The target is a DUF255 domain-containing protein from Sulfurimonas.

Target sequence: MRKLLLIALLATLSFAQSYKDFARDYGYETVYSVAFAKAKKEKKPILMVQVTNYCPWCRKLEKKVLAKEKINTDIHKRFIPLIVNREEAVLPKRFTTPIVPVTYIIDYKDDTKFTKIMGYKNKKDFAHLIK

Starting antibody Fv, numbered sequentially along each chain: VH: EVQLVQSGAEVKKPGESLRISCKGSGYTFTDYTIEWVRQMPGKGLEWMGDIQPLYSDITYSPSFQGHVTISADKSISTAYLQWSSLKASDTAMYYCARSKNGFLRYFDYWGQGTLVTVSS VL: DIVMTQTPLSLPVTPGEPASISCKSSQSLTDGNGIPNLLTWYLQKPGQSPQLLIYWGSKRFSGVPDRFSGSGSGTDFTLKISRVEAEDVGVYYCQNTRQEPLTFGQGTKLEIK

Predicted complex (target, then binder):
């Protein structure tokens, strides 16, 4: 067995859980039904980031934007933060998307009312779009 | 082990009602969509519609809209396909299948089928 | 609705020989923007339920032998069996999973001889 194959296997396992590591580290929900119940209780909209496993732009959004202390603090103050992997998530069909990353801002009273931020946005633009 | 077990074969007359069932086991029922597929005798497969049981999120193929009712009881991990008034043209094999919810879906496990025969 | 067209509709094959089935969609099953081809292949053996072979155009489902492969992109897809075995007889269906209604092809009946 070549050491390269063992390293590749370990790296693959790490990538398969990267959005869950992000959710744990930055306090994001990972289950839509749980986030929606919490949003109703706290009367806050949901900020849902939808990603997939093989998505460099999703990883860039996580690391360069969502992980920044000021943005993370503002998000938690104003929203129920939720990150889902579209390959695993159990979502209402209205949140089906061909493009990732996508960020939904979802009303807590009526989850058929939402807006979308399509694709990667840098820190400045993202902060402006969720104002 | 993931299994979808369907109710037994039915012989009915035109105008009668019918509800057939599909019970999922070996997985978390509300994590997946249940798809319904018709196969008329000697013919191919036709998608009828589906239900996501957690949200009761139902979609019908236009060809079946208004002709059947799809439902589920998540407390017993069971999906249903129902006719209020059967026609002879409803004679077919009916399959349920499980699919991962969302944009990137495919039907990974199938029930054994329920043969419905409608004749005078 | 996306129309799925399979060819051939009947495919007699000698055991050990390759087989190839074509599936064409009336619309693209990908947007070319990191989305896999949303095309699925099934086998229905005589007297059985359909079983999943290939999803996302080319991914083999768990337990499917590597003699089965899927290829193609956009509107033109192919299922190949490198060496047909007796257990491979049945009807092969492609399915659009891009857009509802989730339409199937007409089926290709693979037979020995």
């Amino acid at each position: 067995m070549r050491k390269l194959l063992l390293i590749a296997l370990l790296a693959t396992l790490s990538f398969a859980q990267s959005y869950k590591d992000f959710a744990r580290d930055y306090g994001y929900e990972t289950v839509y039904s749980v986030a929606f119940a919490k949003a109703k209780k706290e009367k806050k909209p949901i900020l849902m980031v939808q990603v997939t496993n093989y998505c460099p732009w999703c990883r860039k959004l996580e690391k360069k934007v969502l992980a920044k202390e000021k943005i993370n603090t503002d998000i938690h103050k104003r929203f129920i933060p939720l990150i889902v992997n579209r390959e695993e998530a159990v979502l209402p069909k209205r949140f089906t998307t061909p493009i990732v990353p996508v960020t939904y801002i979802i009303d807590y009273k009526d989850d058929t009312k939402f807006t979308k931020i399509m694709g990667y946005k840098n820190k400045k633009d993202f902060a402006h779009l969720i104002k | 082990e993931v299994q979808l077990v369907q109710s037994g074969a039915e012989v009915k007359k035109p105008g009668e009602s019918l509800r057939i069932s599909c019970k999922g086991s070996g997985y978390t029922f509300t994590d997946y969509t249940i798809e319904w597929v018709r196969q008329m005798p000697g013919k191919g497969l036709e998608w009828m519609g589906d239900i996501q049981p957690l949200y009761s999120d139902i979609t019908y193929s236009p060809s079946f809209q208004g002709h059947v009712t799809i439902s589920a009881d998540k407390s017993i991990s069971t999906a249903y396909l129902q006719w209020s008034s059967l026609k002879a043209s409803d004679t077919a094999m009916y399959y349920c299948a499980r699919s991962k919810n969302g944009f990137l879906r495919y039907f990974d496990y199938w029930g054994q089928g329920t043969l419905v025969t409608v004749s005078s | 609705d996306i129309v799925m067209t399979q060819t051939p509709l009947s495919l007699p094959v000698t055991p050990g020989e390759p087989a190839s089935i074509s599936c064409k969609s009336s619309q693209s099953l990908t947007d070319g923007n990191g989305i896999p081809n949303l095309l699925t292949w099934y086998l229905q053996k005589p007297g059985q339920s359909p079983q999943l072979l290939i999803y996302w155009g080319s991914k083999r489902f768990s337990g499917v032998p590597d003699r089965f492969s899927g290829s193609g992109s956009g509107t033109d897809f192919t299922l190949k069996i490198s060496r047909v075995e007796a257990e491979d007889v049945g009807v092969y269906y492609c399915q659009n999973t891009r857009q509802e209604p989730l339409t199937f092809g007409q089926g290709t009946k693979l037979e020995i001889k």

All structures and outcomes here are computed predictions, not experimental measurements.

## Heavy Leu104 to Arg

What happens when heavy Leu104, in CDR-H3, changes to Arg? The substitution is predicted to diminish binding. It trades a hydrophobic side chain for a long, positive one, but neither version has a reliable position on the target, so contacts cannot explain the loss. The starting design remains the incumbent, the best so far.

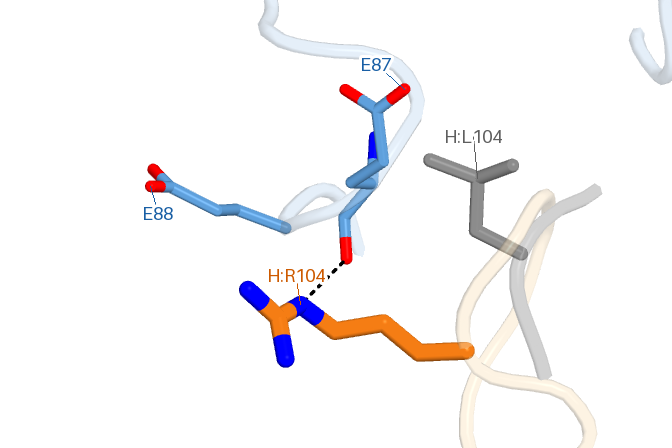
Heavy Leu104 to Arg near target Glu87 and Glu88, with the old binder overlaid on the new pose, the old side chain gray, the new one orange and target residues blue. Here and below, any dashes link polar atoms that lie close in one sampled model; only those that persist from model to model count as bonds in the text.

## Light Asp31 to Ile

How does the binder fare with light Asp31 to Ile in CDR-L1? This is predicted to diminish binding, and Asp stays. A negative charge gives way to a branched hydrocarbon, though the placement is too uncertain to identify a lost partner.

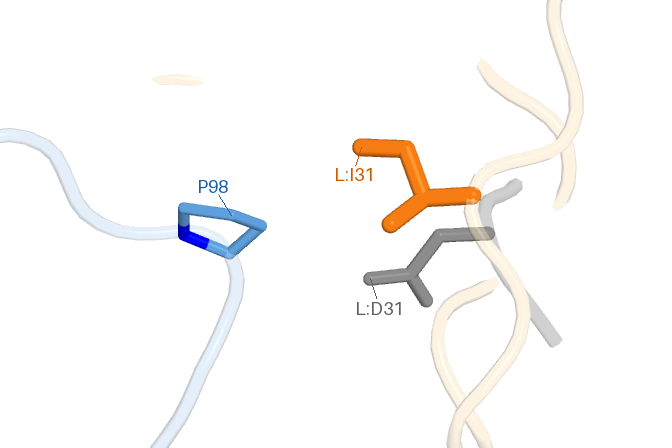
Light Asp31 to Ile, with target Pro98.

## Heavy Thr30 to Tyr

Does heavy Thr30 to Tyr suit CDR-H1? The larger, aromatic side chain is predicted to diminish binding and is dropped. Neither complex is well defined, leaving the cause unknown.

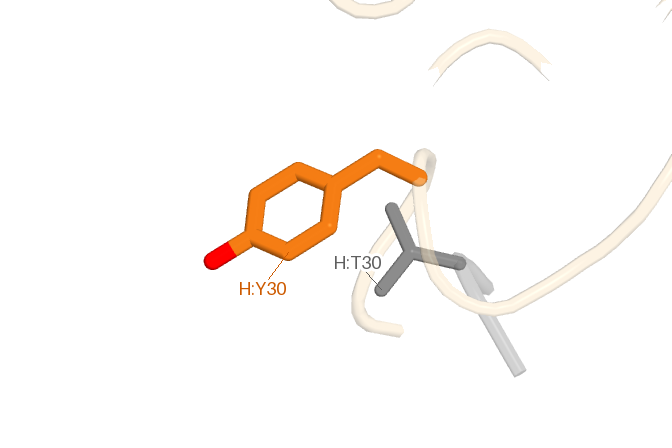
Heavy Thr30 to Tyr, with no target residue close enough to draw.

## Heavy Lys100 to Gly

What does heavy Lys100 to Gly do in CDR-H3? It is predicted to diminish binding, so Lys remains. Glycine removes a positive side chain and frees the backbone. Either could matter, but there is no trustworthy interface to examine.

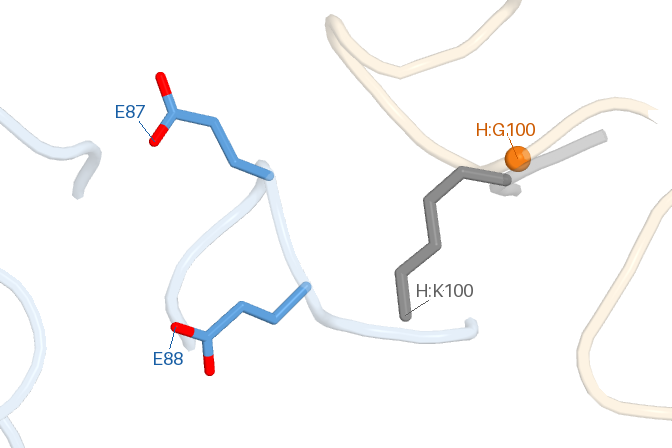
Heavy Lys100 to Gly, with target Glu87 and Glu88.

## Heavy Asn101 to Asp

What about the neighboring substitution, heavy Asn101 to Asp? It is predicted to diminish binding, and the incumbent stands. Asp keeps nearly the same shape while replacing a hydrogen bond donor with a negative charge. How either version meets the target is unresolved.

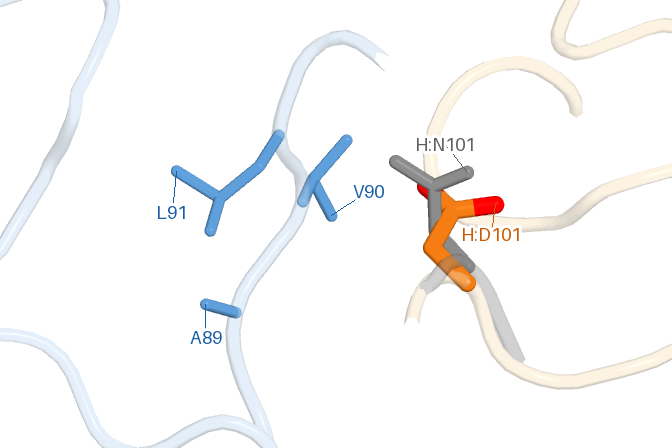
Heavy Asn101 to Asp, with target Ala89, Val90 and Leu91.

## Heavy Tyr55 to Leu

How does CDR-H2 respond to heavy Tyr55 to Leu? The change is predicted to diminish binding and is set aside. Leu lacks both the aromatic ring and the hydroxyl, and with neither version reliably placed, this trial cannot say which matters.

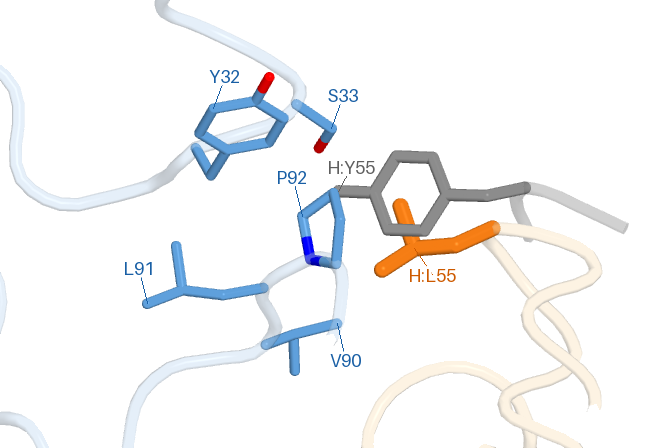
Heavy Tyr55 to Leu, with target Tyr32, Ser33, Val90, Leu91 and Pro92.

## Light Ile35 to Asn

What comes of light Ile35 to Asn in CDR-L1? It is predicted to boost binding greatly, and this design becomes the incumbent.

The binder now has a well-defined position, in which light Asn35 hydrogen bonds to target Arg86 and to the backbone of target Pro98. Isoleucine's side chain can make neither bond, so the amide plausibly helps settle the loop against these polar groups.

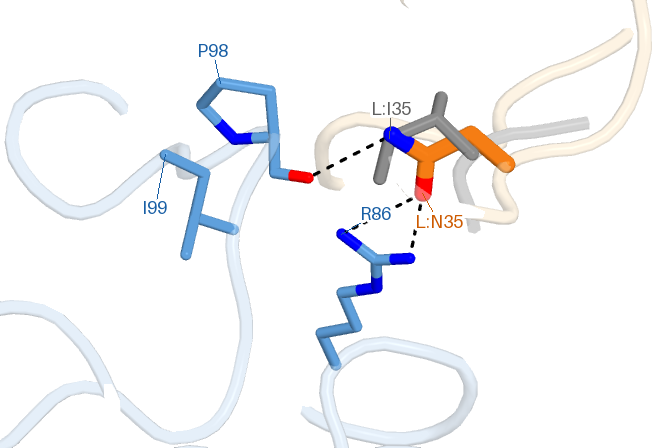
Light Ile35 to Asn, with target Arg86, Pro98 and Ile99.

## Light Pro36 to Ile

With Asn35 in place, what does light Pro36 to Ile do? This substitution is predicted to boost binding greatly and is carried forward.

Neither Pro nor Ile touches the target consistently, yet the interface rearranges. Light Asn35 loses both hydrogen bonds, while light Asp31 gains a salt bridge to target Arg86. Heavy Asp57 and Thr59 come to rest against target Lys93, which loses its salt bridge with heavy Asp50. The benefit appears indirect: removing proline's backbone constraint may let CDR-L1 take a more suitable shape.

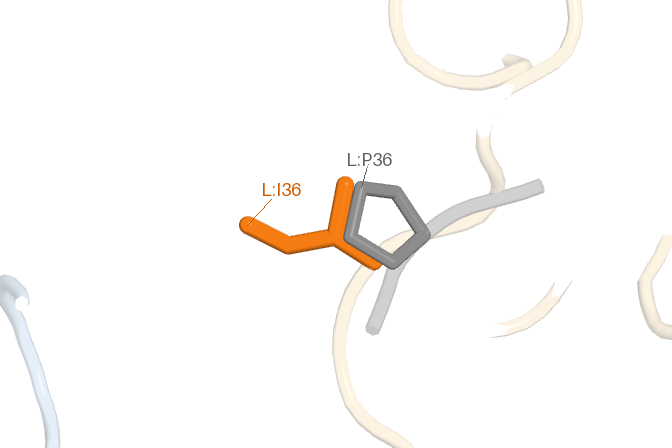
Light Pro36 to Ile, with no target residue near enough to show.

## Heavy Tyr55 to Phe

What is the effect of heavy Tyr55 to Phe? Predicted binding is about unchanged, and the incumbent keeps Tyr.

Both rings lie against target Tyr32, Val90, Leu91 and Pro92, but only Tyr hydrogen bonds to the Val90 backbone. That bond seems dispensable. Together with the Leu result in the starting design, this suggests that the broad aromatic ring is what suits this largely hydrophobic patch.

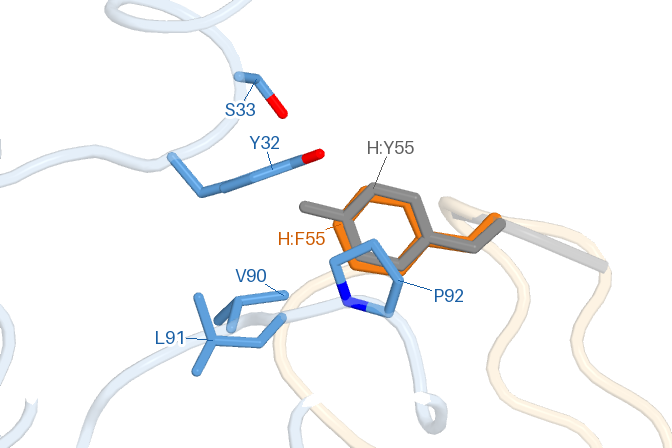
Heavy Tyr55 to Phe, with target Tyr32, Ser33, Val90, Leu91 and Pro92.

## Heavy Lys100 to Arg

How does heavy Lys100 to Arg compare with the incumbent? It leaves predicted binding about the same, so Lys stays. Lys only grazes target Glu87, and Arg brushes both Glu87 and Glu88. Either keeps a long, positive side chain near these acidic residues, which may explain the tie.

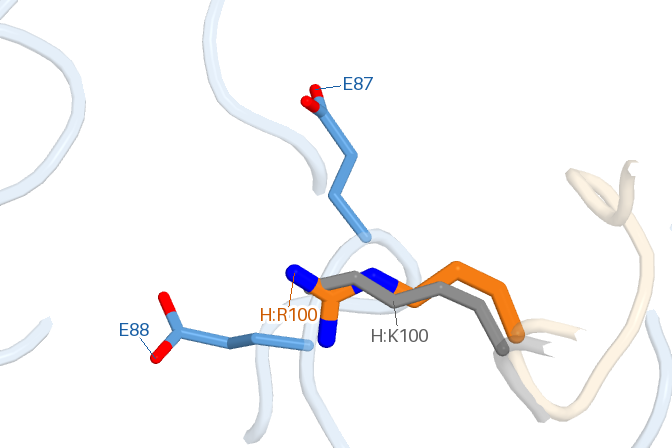
Heavy Lys100 to Arg, with target Glu87 and Glu88.

## Heavy Leu104 to Asn

Does heavy Leu104 to Asn suit CDR-H3? It is predicted to boost binding and joins the incumbent.

Leu rests against target Arg86 and Glu87, whereas Asn hydrogen bonds to the Glu87 backbone. Heavy Asn101 also gains bonds to the backbone of target Arg86 and Ala89, and heavy Asp50 regains its salt bridge with target Lys93. In exchange, heavy Asp57 and Thr59 lose their packing against that lysine, and heavy Phe103 leaves target Thr96.

A small amide probably fits this exposed backbone better than a hydrocarbon. Polarity alone seems insufficient, since Arg here set the starting design back.

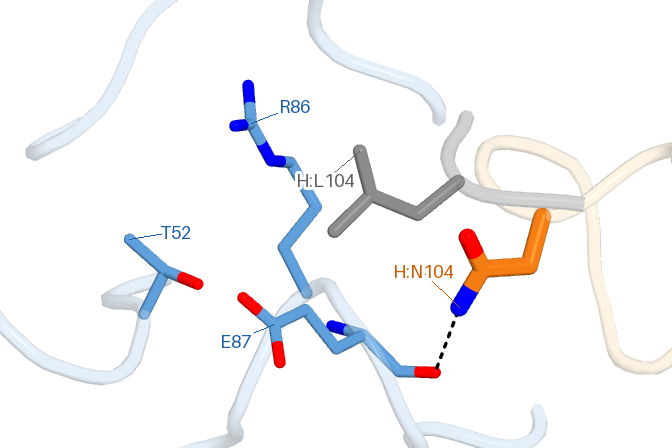
Heavy Leu104 to Asn, with target Thr52, Arg86 and Glu87.

## Heavy Lys100 to Gly in a new setting

What does heavy Lys100 to Gly do in the current incumbent? It is predicted to diminish binding sharply and is rejected.

Lys now lies against target Glu88, while Gly makes no lasting contact. Heavy Asn101 and Asn104 lose their bonds to the target backbone. New contacts do not compensate: heavy Leu54 meets target Val90, heavy Asp57 meets target Lys93, and the heavy Phe103 backbone bonds to target Glu87. Since Arg was tolerated and Gly has lost twice, a long, positive side chain may help hold CDR-H3 in place.

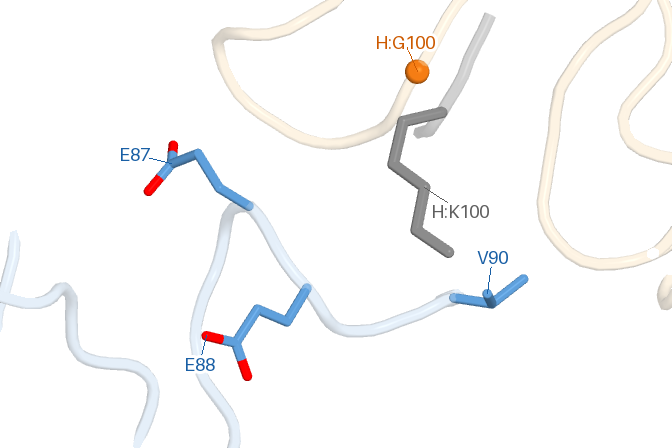
Heavy Lys100 to Gly, with target Glu87, Glu88 and Val90.

## Light Gly32 to Phe

How does CDR-L1 take light Gly32 to Phe? The substitution is predicted to diminish binding, so Gly is retained.

Glycine's backbone hydrogen bonds to the backbone of target Pro98. Phe replaces that bond with packing against target Pro98 and Ile99. Meanwhile, target Glu87 loses contact with light Trp56 and gains it with heavy Phe103. The ring finds hydrophobic partners, but its bulk may prevent the close backbone approach that glycine allows.

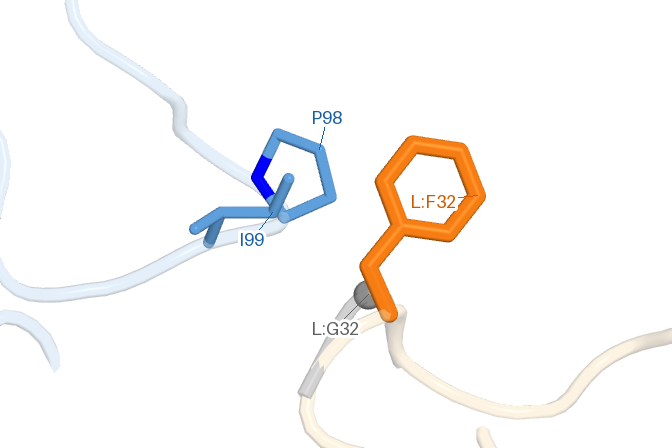
Light Gly32 to Phe, with target Pro98 and Ile99.

## Heavy Phe103 to Glu

What follows from heavy Phe103 to Glu in CDR-H3? It is predicted to diminish binding severely, and the incumbent holds.

Phe leans against target Arg86. Glu might seem a natural partner for that arginine, but the binder no longer has a dependable position at all. Loss of the aromatic surface or repulsion from target Glu87 could be responsible, though there are no reliable new contacts to tell.

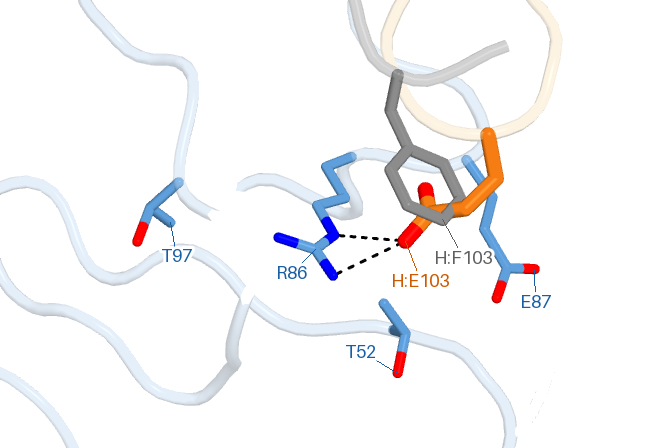
Heavy Phe103 to Glu, with target Thr52, Arg86, Glu87 and Thr97.

## Heavy Asn101 to Pro

How does heavy Asn101 to Pro fare? It is predicted to diminish binding, and Asn stays.

Pro touches target Val90 but lacks the amide that bonds to the backbone of target Arg86 and Ala89. Also lost are the heavy Asn104 bond to target Glu87, the heavy Asp50 salt bridge to target Lys93, and light Asn33 packing against target Ile99. Heavy Asp57 gains packing with target Lys93, as does heavy Phe103 with target Thr96 and Thr97. As Asp also did poorly here earlier, the ability to donate hydrogen bonds probably matters.

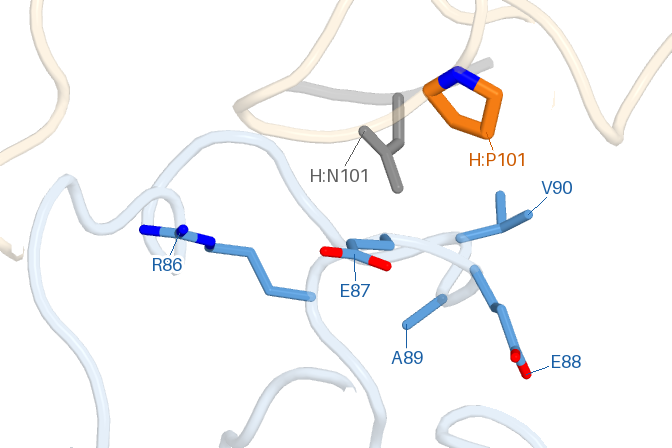
Heavy Asn101 to Pro, with target Arg86 through Val90.

## What this target wants

The best design overall combines light Ile35 to Asn, light Pro36 to Ile and heavy Leu104 to Asn. Together they are predicted to boost binding greatly over the start, with a well-defined interface.

Final sequences: VH: EVQLVQSGAEVKKPGESLRISCKGSGYTFTDYTIEWVRQMPGKGLEWMGDIQPLYSDITYSPSFQGHVTISADKSISTAYLQWSSLKASDTAMYYCARSKNGFNRYFDYWGQGTLVTVSS VL: DIVMTQTPLSLPVTPGEPASISCKSSQSLTDGNGNINLLTWYLQKPGQSPQLLIYWGSKRFSGVPDRFSGSGSGTDFTLKISRVEAEDVGVYYCQNTRQEPLTFGQGTKLEIK

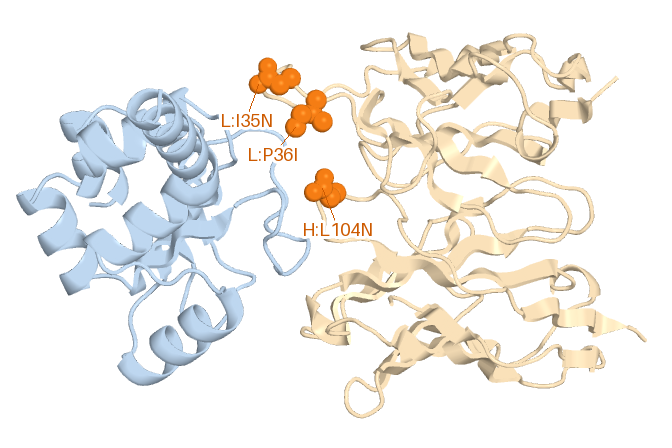
The whole final complex, with the target pale blue, the binder pale orange and side chains that differ from the start as orange spheres.

The predictions favor a binder that grips the target's loop residues from Arg86 to Val100, often by their backbone. In CDR-H3, that means small amides at heavy 101 and 104, an aromatic ring at heavy 103 against target Arg86, and Lys or Arg at heavy 100 near target Glu87 and Glu88. Heavy 55 suits Tyr or Phe against the patch around target Val90. Target Lys93 takes salt bridges from heavy Asp50 and light Glu100 and hydrogen bonds from heavy Asp57 and Thr59, though none of these positions is varied.

In CDR-L1, the predictions favor Asp31 paired with target Arg86, and Gly32 and Asn33 bonding to the backbone of target Pro98 and Val100. They also favor light Asn35 and Ile36, which may shape the loop, since neither makes a steady contact in the final complex.

They argue against Pro at light 36 or heavy 101, Gly at heavy 100, acids at heavy 101 or 103, Arg at heavy 104, Leu at heavy 55, and bulky hydrophobic side chains at light 31, 32 or 35.